User: The target is large ribosomal subunit protein bL21, or possibly one domain of it: MYAIVRSGGRQHKVAVGDVLEIDKVAAEAGSELRLQPLLLVDGESVTSDLDSLSKVSVTAEVIAETKGPKIRILKFKNKTGYRKRQGHRQRHTQVKVTGIES

The starting binder is a nanobody, numbered sequentially rather than by an antibody scheme: QVQLVESGGGLVQAGGTLKLSCAASGSISSFSAMAWYRQAPGKQRELVASIDSYGTEDYADSVKGRFTISKDNAENTLYLRMNSLKPEDTAVYYCKATEEYHDIEVLYWGQGTQVTVSS

The predicted pose of the binder on its target:
Amino acid sequence: MYAIVRSGGRQHKVAVGDVLEIDKVAAEAGSELRLQPLLLVDGESVTSDLDSLSKVSVTAEVIAETKGPKIRILKFKNKTGYRKRQGHRQRHTQVKVTGIES
Amino acid sequence: QVQLVESGGGLVQAGGTLKLSCAASGSISSFSAMAWYRQAPGKQRELVASIDSYGTEDYADSVKGRFTISKDNAENTLYLRMNSLKPEDTAVYYCKATEEYHDIEVLYWGQGTQVTVSS
């Protein structure tokens, strides 16, 4: 059994016990989250309609906050010829899937 | 961080009345839903009653007509009034709140309060 869940415009294939990174959530480690299911697959059974999916619960536990890959933003300041580099890393929340129930 | 603290549990005789309270450390107006759950020894935790942000109430069949869920936004408190209590209502009662955060829900649980109904 697995589900497809959405977080921040990305989709994740998850099963119970999987660890994944989602967009940052203001929640402490140990907090319980519910992820939005887009699809549920249980053997040959596939659930994709909104009414049936509203009964599906994908639960996860917060493990930690993490940082994503560093993205370099290159800027030029005025005509003096110098370059300024700005580092940026997107913050994420690492979670473990604890349950998929319908 | 939202904290939920239940109170009002205790020992009561069958046919009696109790009122449970769940005090939140922050505004409850931001929650999409609040609920009461209960867990008897050796059983799974079950939904007792819920109330959403539109005021829509829902009850387990076993408590319909006997229990009433309500909330007070000014006091940031959820209530469960339990009438006509039966020994089968003996359980630890938990407060739950749900906060929507983007496309994810954060779930909050209280520590629970014991309700014991003697025959």
């Amino acid at each position: 059994m697995y589900a497809i869940v959405r977080s921040g415009g990305r989709q994740h294939k998850v099963a119970v016990g999987d660890v994944l990174e989602i967009d940052k959530v203001a929640a402490e480690a140990g907090s319980e989250l519910r992820l939005q299911p887009l699809l549920l697959v249980d053997g040959e059974s596939v659930t994709s309609d909104l009414d049936s999916l509203s009964k599906v619960s994908v639960t996860a536990e917060v493990i930690a906050e993490t940082k994503g890959p560093k993205i370099r933003i290159l800027k030029f300041k005025n005509k003096t010829g110098y370059r300024k580099r700005q580092g940026h890393r997107q913050r994420h929340t690492q979670v473990k899937v604890t349950g998929i129930e319908s | 961080q939202v904290q939920l603290v239940e109170s009002g549990g205790g020992l009561v005789q069958a046919g009696g009345t109790l009122k449970l309270s769940c005090a939140a450390s922050g505004s409850i107006s931001s929650f999409s839903a609040m609920a009461w759950y209960r867990q008897a020894p050796g059983k799974q935790r079950e939904l007792v009653a819920s109330i959403d942000s539109y005021g829509t109430e829902d009850y387990a069949d076993s408590v319909k007509g006997r229990f009433t869920i309500s909330k007070d936004n000014a006091e940031n408190t959820l209530y469960l009034r339990m009438n006509s209590l039966k020994p089968e209502d003996t359980a630890v009662y938990y407060c739950k709140a749900t906060e929507e955060y983007h496309d994810i829900e954060v779930l909050y649980w209280g520590q629970g309060t014991q309700v014991t109904v003697s025959s």

How does it sit?

Model: All structures and binding outcomes here are computed, not measured. The binder's CDR3 lies along a target strand, with Glu105 and Leu107 making backbone hydrogen bonds to target Arg34 and Glu32. Binder residues 101, 103, 104 and 106 reach the neighboring surface. From the framework, Gln1 touches target Glu28 and Trp109 hydrogen-bonds to target Glu32.

User: Each mutant builds on the best design so far, the incumbent. What about Tyr101 to Leu, His102 to Arg, Glu105 to Ile and Leu107 to Arg? Tyr101 touches target Val25, His102 has no steady partner, Glu105 salt-bridges target Arg34, and Leu107 rests on target Glu32.

Model: Predicted binding is much weaker, with no reliable pose. Trading a salt bridge for extra positive charge near target Arg34 may contribute.

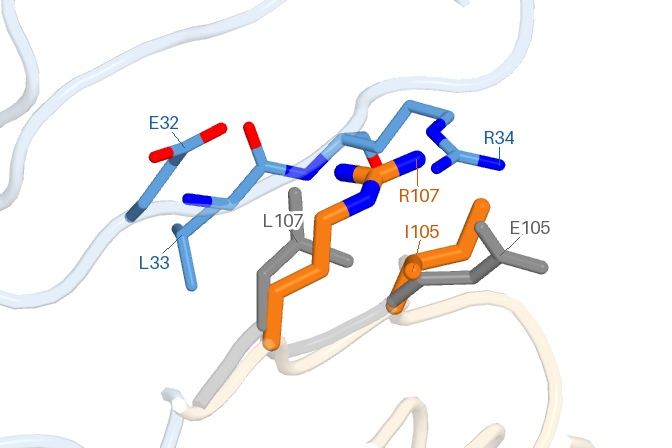
Glu105 to Ile and Leu107 to Arg, overlaid on the earlier pose near target Glu32, Leu33 and Arg34, with old side chains gray, new ones orange and target residues blue. Throughout, dashed lines are the polar contacts of just the one model drawn; only those that persist from model to model count as bonds in the text.

User: Val106 packs against target Leu33. What does Val106 to Gln do?

Model: It is predicted to weaken binding, and the pose becomes uncertain. A polar amide probably suits this hydrophobic spot poorly.

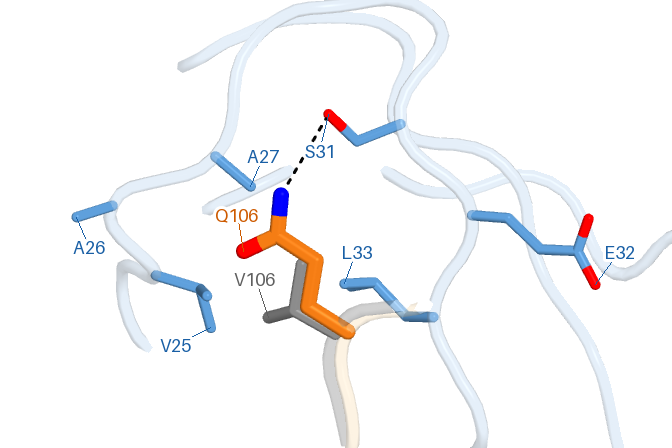
Val106 to Gln near target Val25 and Leu33.

User: And Val106 to Ile, against that same leucine?

Model: This mutant outperforms the start in silico and becomes the incumbent. Ile106 touches target Val25 as well as Leu33, so its extra carbon likely fills the hydrophobic patch better. Binder Ile104 also trades target Ile22 for Val25.

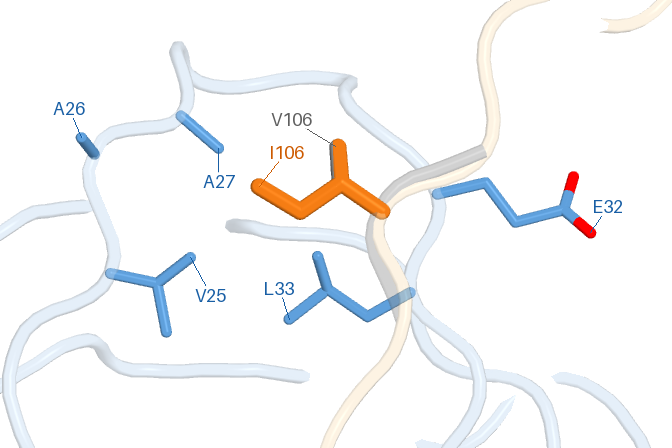
Val106 to Ile near target Val25 and Leu33.

User: Glu57, in CDR2, has no steady target contact. What about Glu57 to Thr?

Model: Predicted binding is essentially unchanged. Threonine makes no lasting contact either, and the incumbent stays.

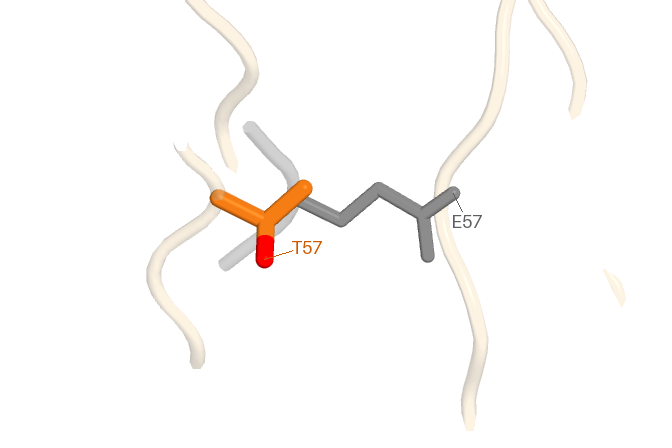
Glu57 to Thr, with no target residue nearby.

User: What about Tyr101 to Gly, Asp103 to Gly, Glu105 to Asp and Leu107 to Arg? The old residues meet target Val25, Ser7 and Gly8, Arg34, and Glu32 through Arg34, respectively.

Model: The set is computed to be highly unfavorable, leaving no dependable pose. Glycines may loosen the loop, and arginine replaces a well-packed leucine, but the effects cannot be separated.

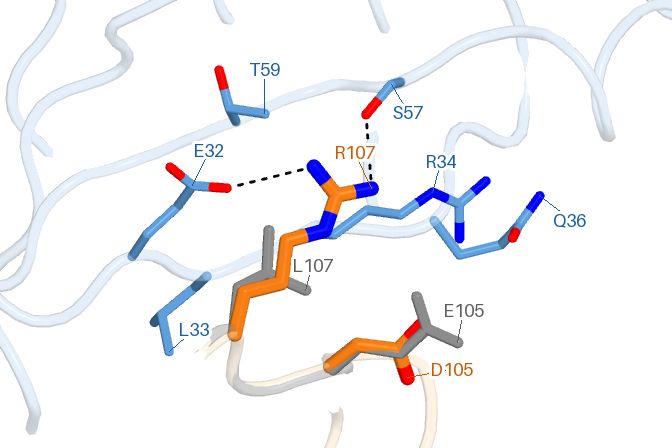
Leu107 to Arg and Glu105 to Asp near target Glu32, Leu33 and Arg34.

User: How does Ser29 to Glu fare, at a CDR1 position without steady contact?

Model: It is computed to be neutral and is not kept. The glutamate finds no target partner.

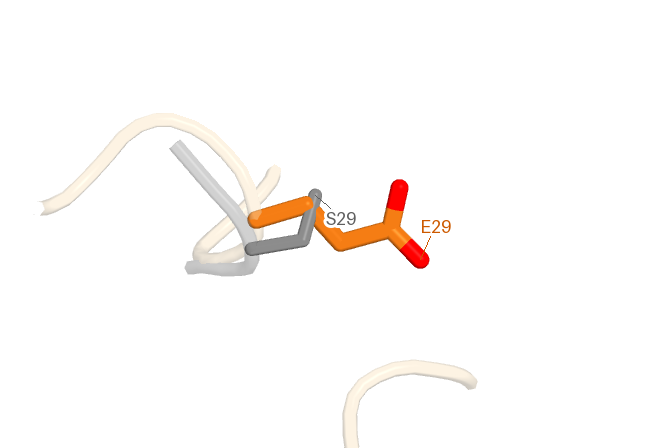
Ser29 to Glu, with no target residue nearby.

User: Leu107 packs along target Glu32, Leu33 and Arg34. What about Leu107 to Lys?

Model: This is expected to reduce affinity sharply, and the binder has no clear placement. Although lysine could pair with target Glu32, it probably packs less well and brings positive charge near Arg34.

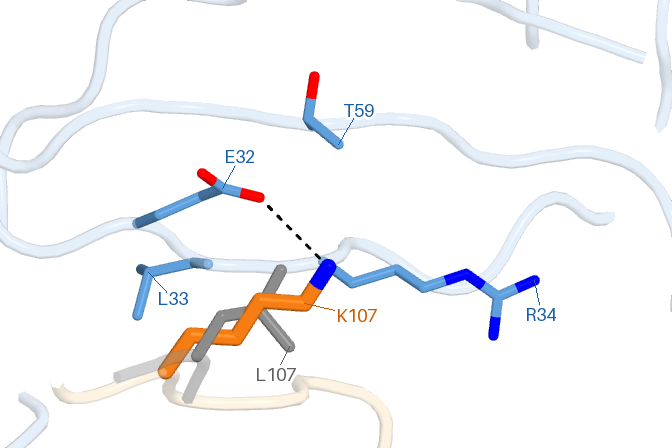
Leu107 to Lys near target Glu32, Leu33 and Arg34.

User: Neither Ser30 nor Glu100 steadily touches the target. What about changing both to Arg?

Model: Predicted binding barely moves, so the incumbent stays. Neither arginine engages the target. Binder Lys96 no longer sits close to the like-charged target Arg34, with no evident benefit.

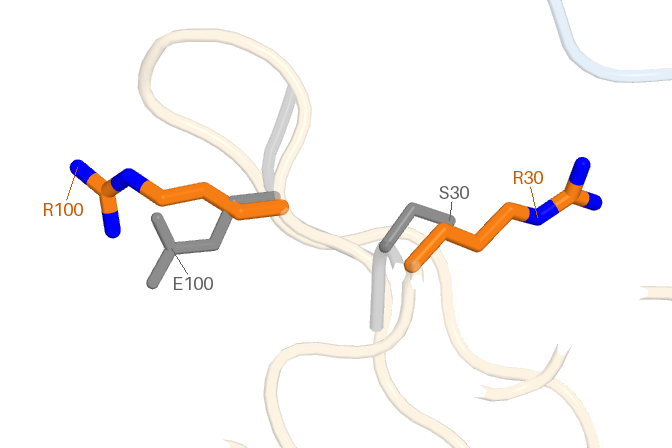
Ser30 to Arg and Glu100 to Arg, with no target residue nearby.

User: What about Thr56 to Arg, Thr98 to Val, Glu100 to Arg and Tyr101 to Gln? Only Tyr101 has a steady contact, with target Val25.

Model: Together they are predicted to strengthen binding, and all four carry forward. Gln101 packs against target Ala26 and hydrogen-bonds to its backbone, while the others make no steady contact. That bond is a plausible cause, though it is not tested alone.

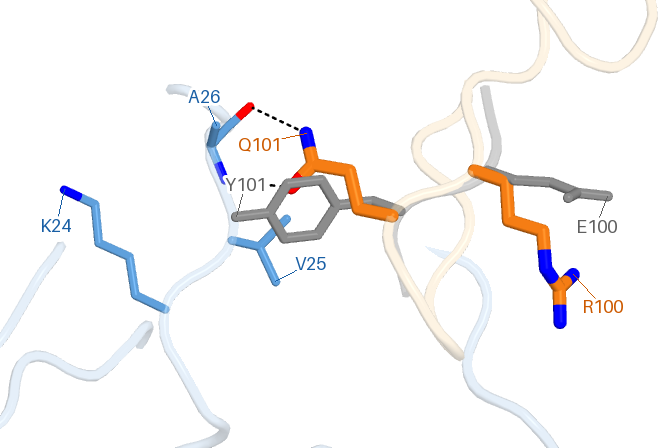
Tyr101 to Gln and Glu100 to Arg near target Lys24, Val25 and Ala26.

User: Consider Asp103 to Val, Glu105 to Arg, Ile106 to Leu and Leu107 to Thr. Asp103 bonds to target Gly8, Glu105 pairs with target Arg34, Ile106 covers target Val25, Ala27 and Leu33, and Leu107 touches target Glu32 and Arg34.

Model: The mutant underperforms heavily in silico, without a trustworthy pose. Arg105 would face another arginine and valine cannot make Asp103's side-chain hydrogen bond, so several losses may add up.

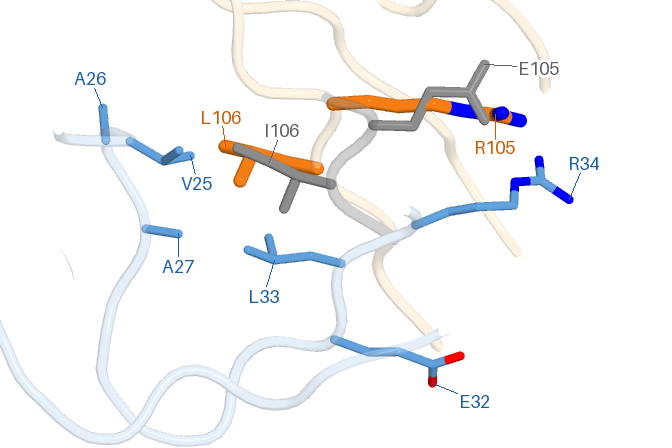
Ile106 to Leu and Glu105 to Arg, overlaid on the earlier pose near target Val25, Leu33 and Arg34.

User: Lys96 sits near the positive charge of target Arg34. What does Lys96 to Trp do?

Model: Predicted binding stays about level, and Lys96 remains. Tryptophan only grazes target Arg34, and the original repulsion apparently costs little.

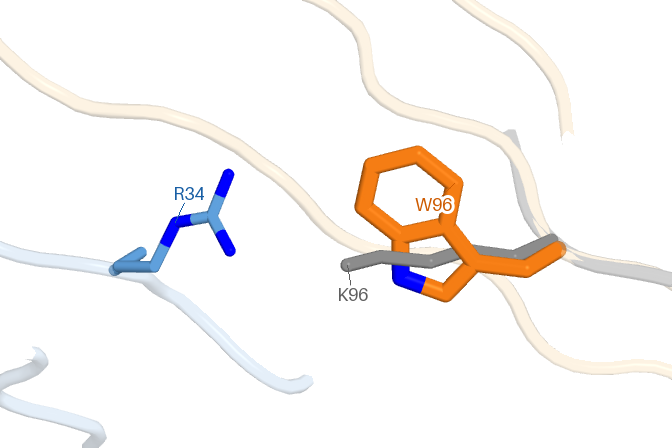
Lys96 to Trp near target Arg34.

User: What about Asp103 to Ile with Glu105 to Ala? These acids engage target Gly8 and Arg34.

Model: The pair is expected to reduce affinity greatly. Ile103 merely brushes target Arg6, Arg34 and Gln36. Ala105 keeps the backbone bond but has no salt bridge, and binder Arg100 now lies near target Arg34. Losing both acids likely hurts on this positively charged surface.

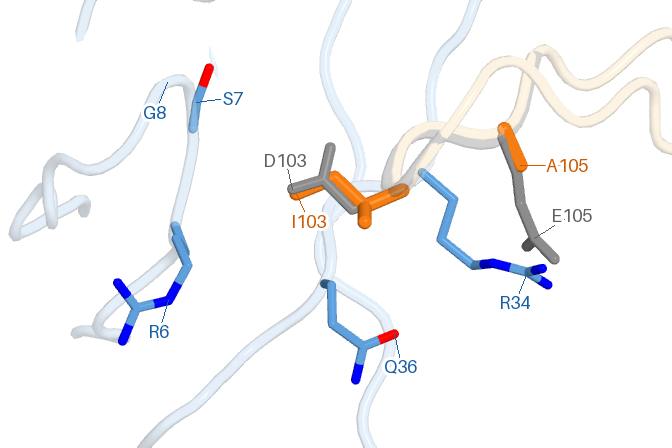
Asp103 to Ile and Glu105 to Ala near target Arg6, Gly8 and Arg34.

User: And Ile104 to Thr with Glu105 to Asp? Ile104 packs against target Ile22, Val25, Leu33 and Leu35, while Glu105 salt-bridges target Arg34.

Model: This is computed to be favorable, giving a new incumbent. Thr104 retains only target Val25 and Leu33, Asp105 keeps both the backbone bond and the salt bridge, and binder Asp103 gains target Gln36. Smaller side chains may let the loop settle better, though neither substitution can be credited alone.

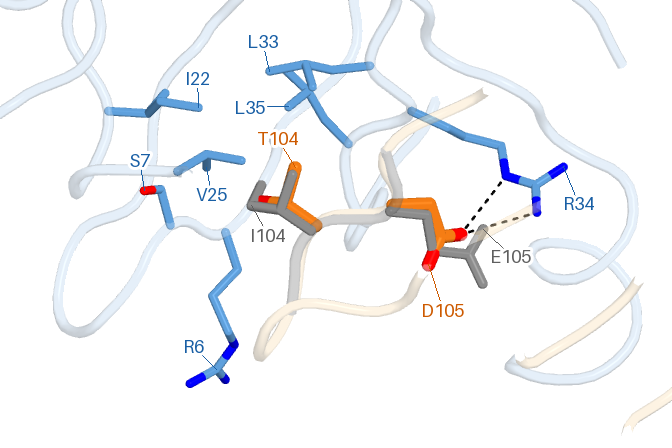
Ile104 to Thr and Glu105 to Asp near target Val25, Leu33 and Arg34.

User: What about the binder's Ala33 to Ile, Val98 to Thr, Thr104 to Ile and Asp105 to Glu? Ala33 has no steady contact, Val98 grazes target Arg34, and the other two sit as just described.

Model: Predicted binding is far weaker. Ile104 regains target Ile22 and Leu35 and Glu105 keeps the salt bridge, but binder Asp103 loses target Ser7 and Gly8. Ile33 and Thr98 make no steady contact. Losing Asp103's anchor may matter, but the contacts do not show which substitution causes it.

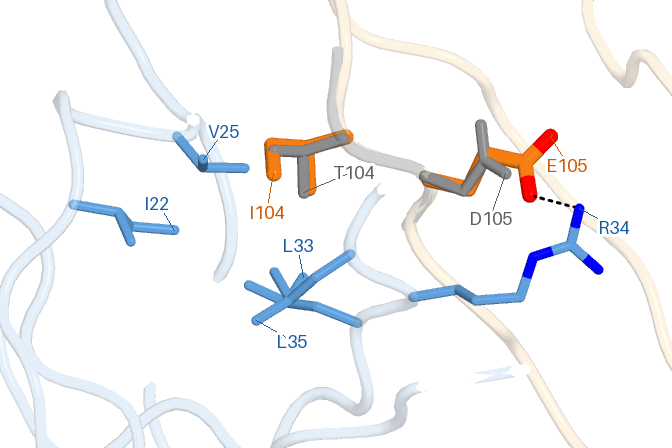
Thr104 to Ile and Asp105 to Glu near target Ile22, Arg34 and Leu35.

User: How about Leu107 to Met, where leucine spans target Glu32, Leu33 and Arg34?

Model: It underperforms the incumbent in silico. Methionine keeps the backbone bond but loses target Leu33, and binder Ile106 loses target Val25. Leucine's branched shape seems to matter beyond hydrophobicity.

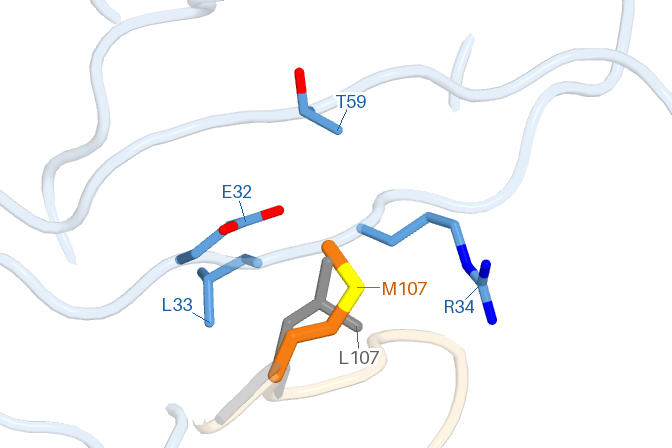
Leu107 to Met near target Glu32, Leu33 and Arg34.

User: Asp105 holds target Arg34 by backbone bond and salt bridge. What about Asp105 to Trp?

Model: It is predicted to weaken binding severely. Tryptophan keeps the backbone bond and packs on target Arg34 and Gln36, but the pose shifts and binder Leu107 loses Arg34. Bulk appears a poor replacement for the charge pair.

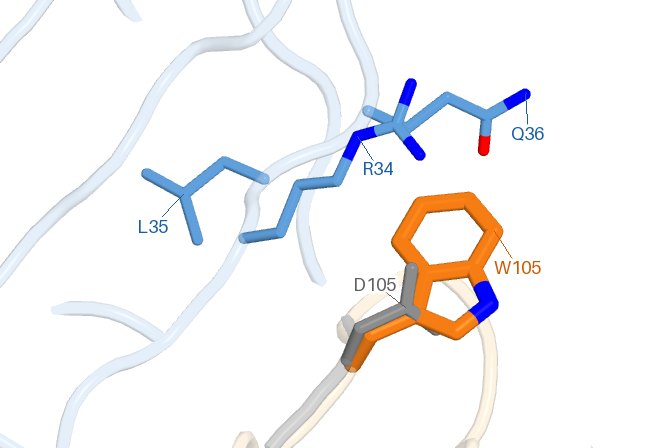
Asp105 to Trp near target Arg34, Leu35 and Gln36.

User: And Asp103 to Glu with Asp105 to Lys? Asp103 meets target Ser7, Gly8 and Gln36, and Asp105 pairs with target Arg34.

Model: The combination is computed to be strongly unfavorable. Glu103 preserves those contacts and adds target Arg6, whereas Lys105 puts a like charge beside target Arg34. That reversal is the likelier cause.

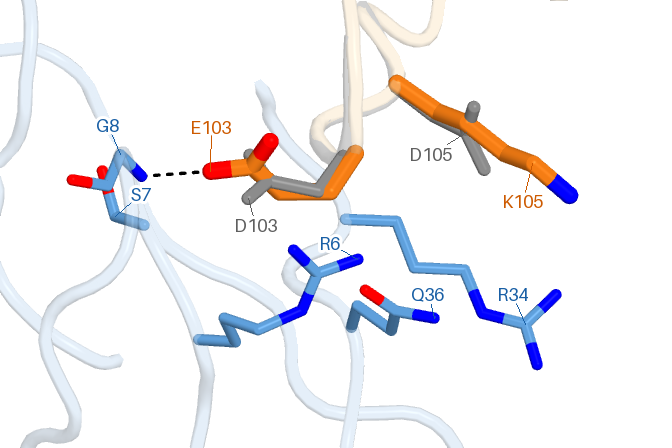
Asp103 to Glu and Asp105 to Lys near target Arg6, Gly8 and Arg34.

User: What about Asp103 to His with Leu107 to Asp? Asp103 bonds to target Gly8, and Leu107 lies along the target strand.

Model: Predicted binding is much weaker, and no pose is convincing. Aspartate at 107 probably sacrifices packing and repels target Glu32, while histidine may disturb the Gly8 bond.

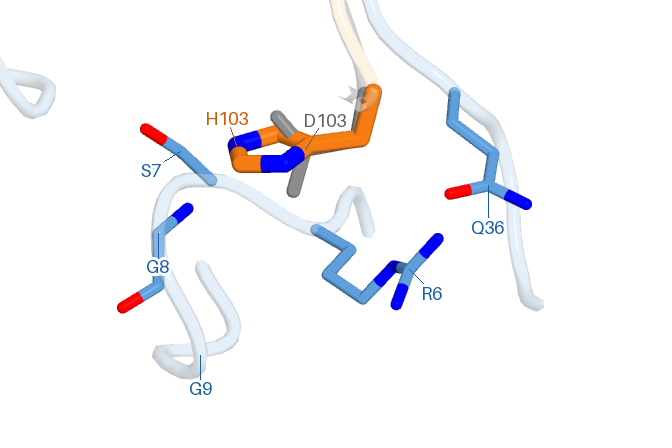
Asp103 to His near target Ser7, Gly8 and Gln36.

User: What about Lys96 to Tyr, Asp103 to Asn, Ile106 to Arg and Leu107 to Phe? These sit by target Arg34, Gly8, the Val25 and Leu33 patch, and Glu32 through Arg34, respectively.

Model: They are expected to reduce affinity drastically, with no settled pose. Arginine on a hydrophobic patch is one suspect among the four.

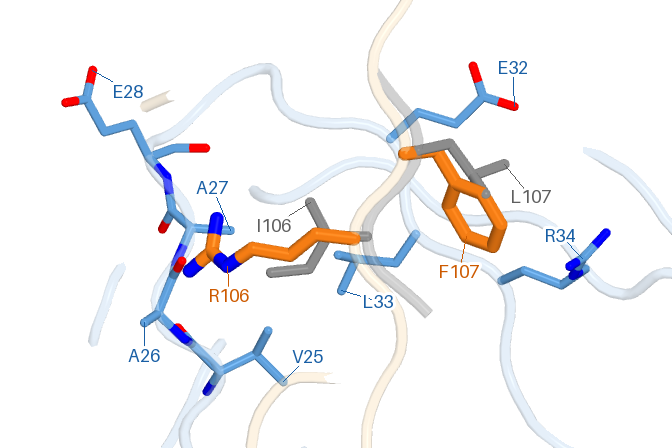
Leu107 to Phe and Ile106 to Arg, overlaid on the earlier pose near target Val25, Glu32 and Leu33.

User: Which design is best overall?

Model: The one carrying Arg56, Val98, Arg100, Gln101, Thr104, Asp105 and Ile106. Its predicted binding is far stronger than the start's, with a confidently modelled interface: QVQLVESGGGLVQAGGTLKLSCAASGSISSFSAMAWYRQAPGKQRELVASIDSYGREDYADSVKGRFTISKDNAENTLYLRMNSLKPEDTAVYYCKAVERQHDTDILYWGQGTQVTVSS

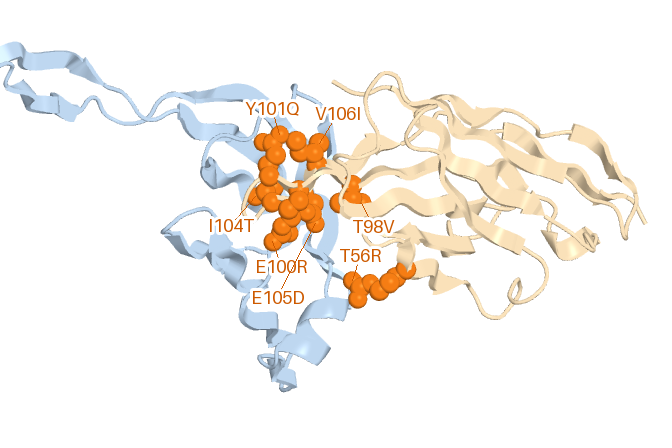
The final complex, with the target pale blue, the binder pale orange and side chains that differ from the start as orange spheres.

User: What does this target want from a binder?

Model: The predictions favor a CDR3 whose backbone pairs with target Glu32 and Arg34. They favor an acid at binder position 105 to meet that arginine, isoleucine at 106 over target Val25, Ala27 and Leu33, and leucine at 107 along the strand. The best design also has Asp103 bonding to target Gly8, a small Thr104, and Gln101 reaching target Ala26, though these positions are varied only in combinations.

They disfavor positive charge or a bulky aromatic at 105, polar side chains at 106, and replacing Leu107, even with methionine. The substitutions tried at binder positions 29, 30, 57 and 96 make little predicted difference when the contacting loop residues are left intact.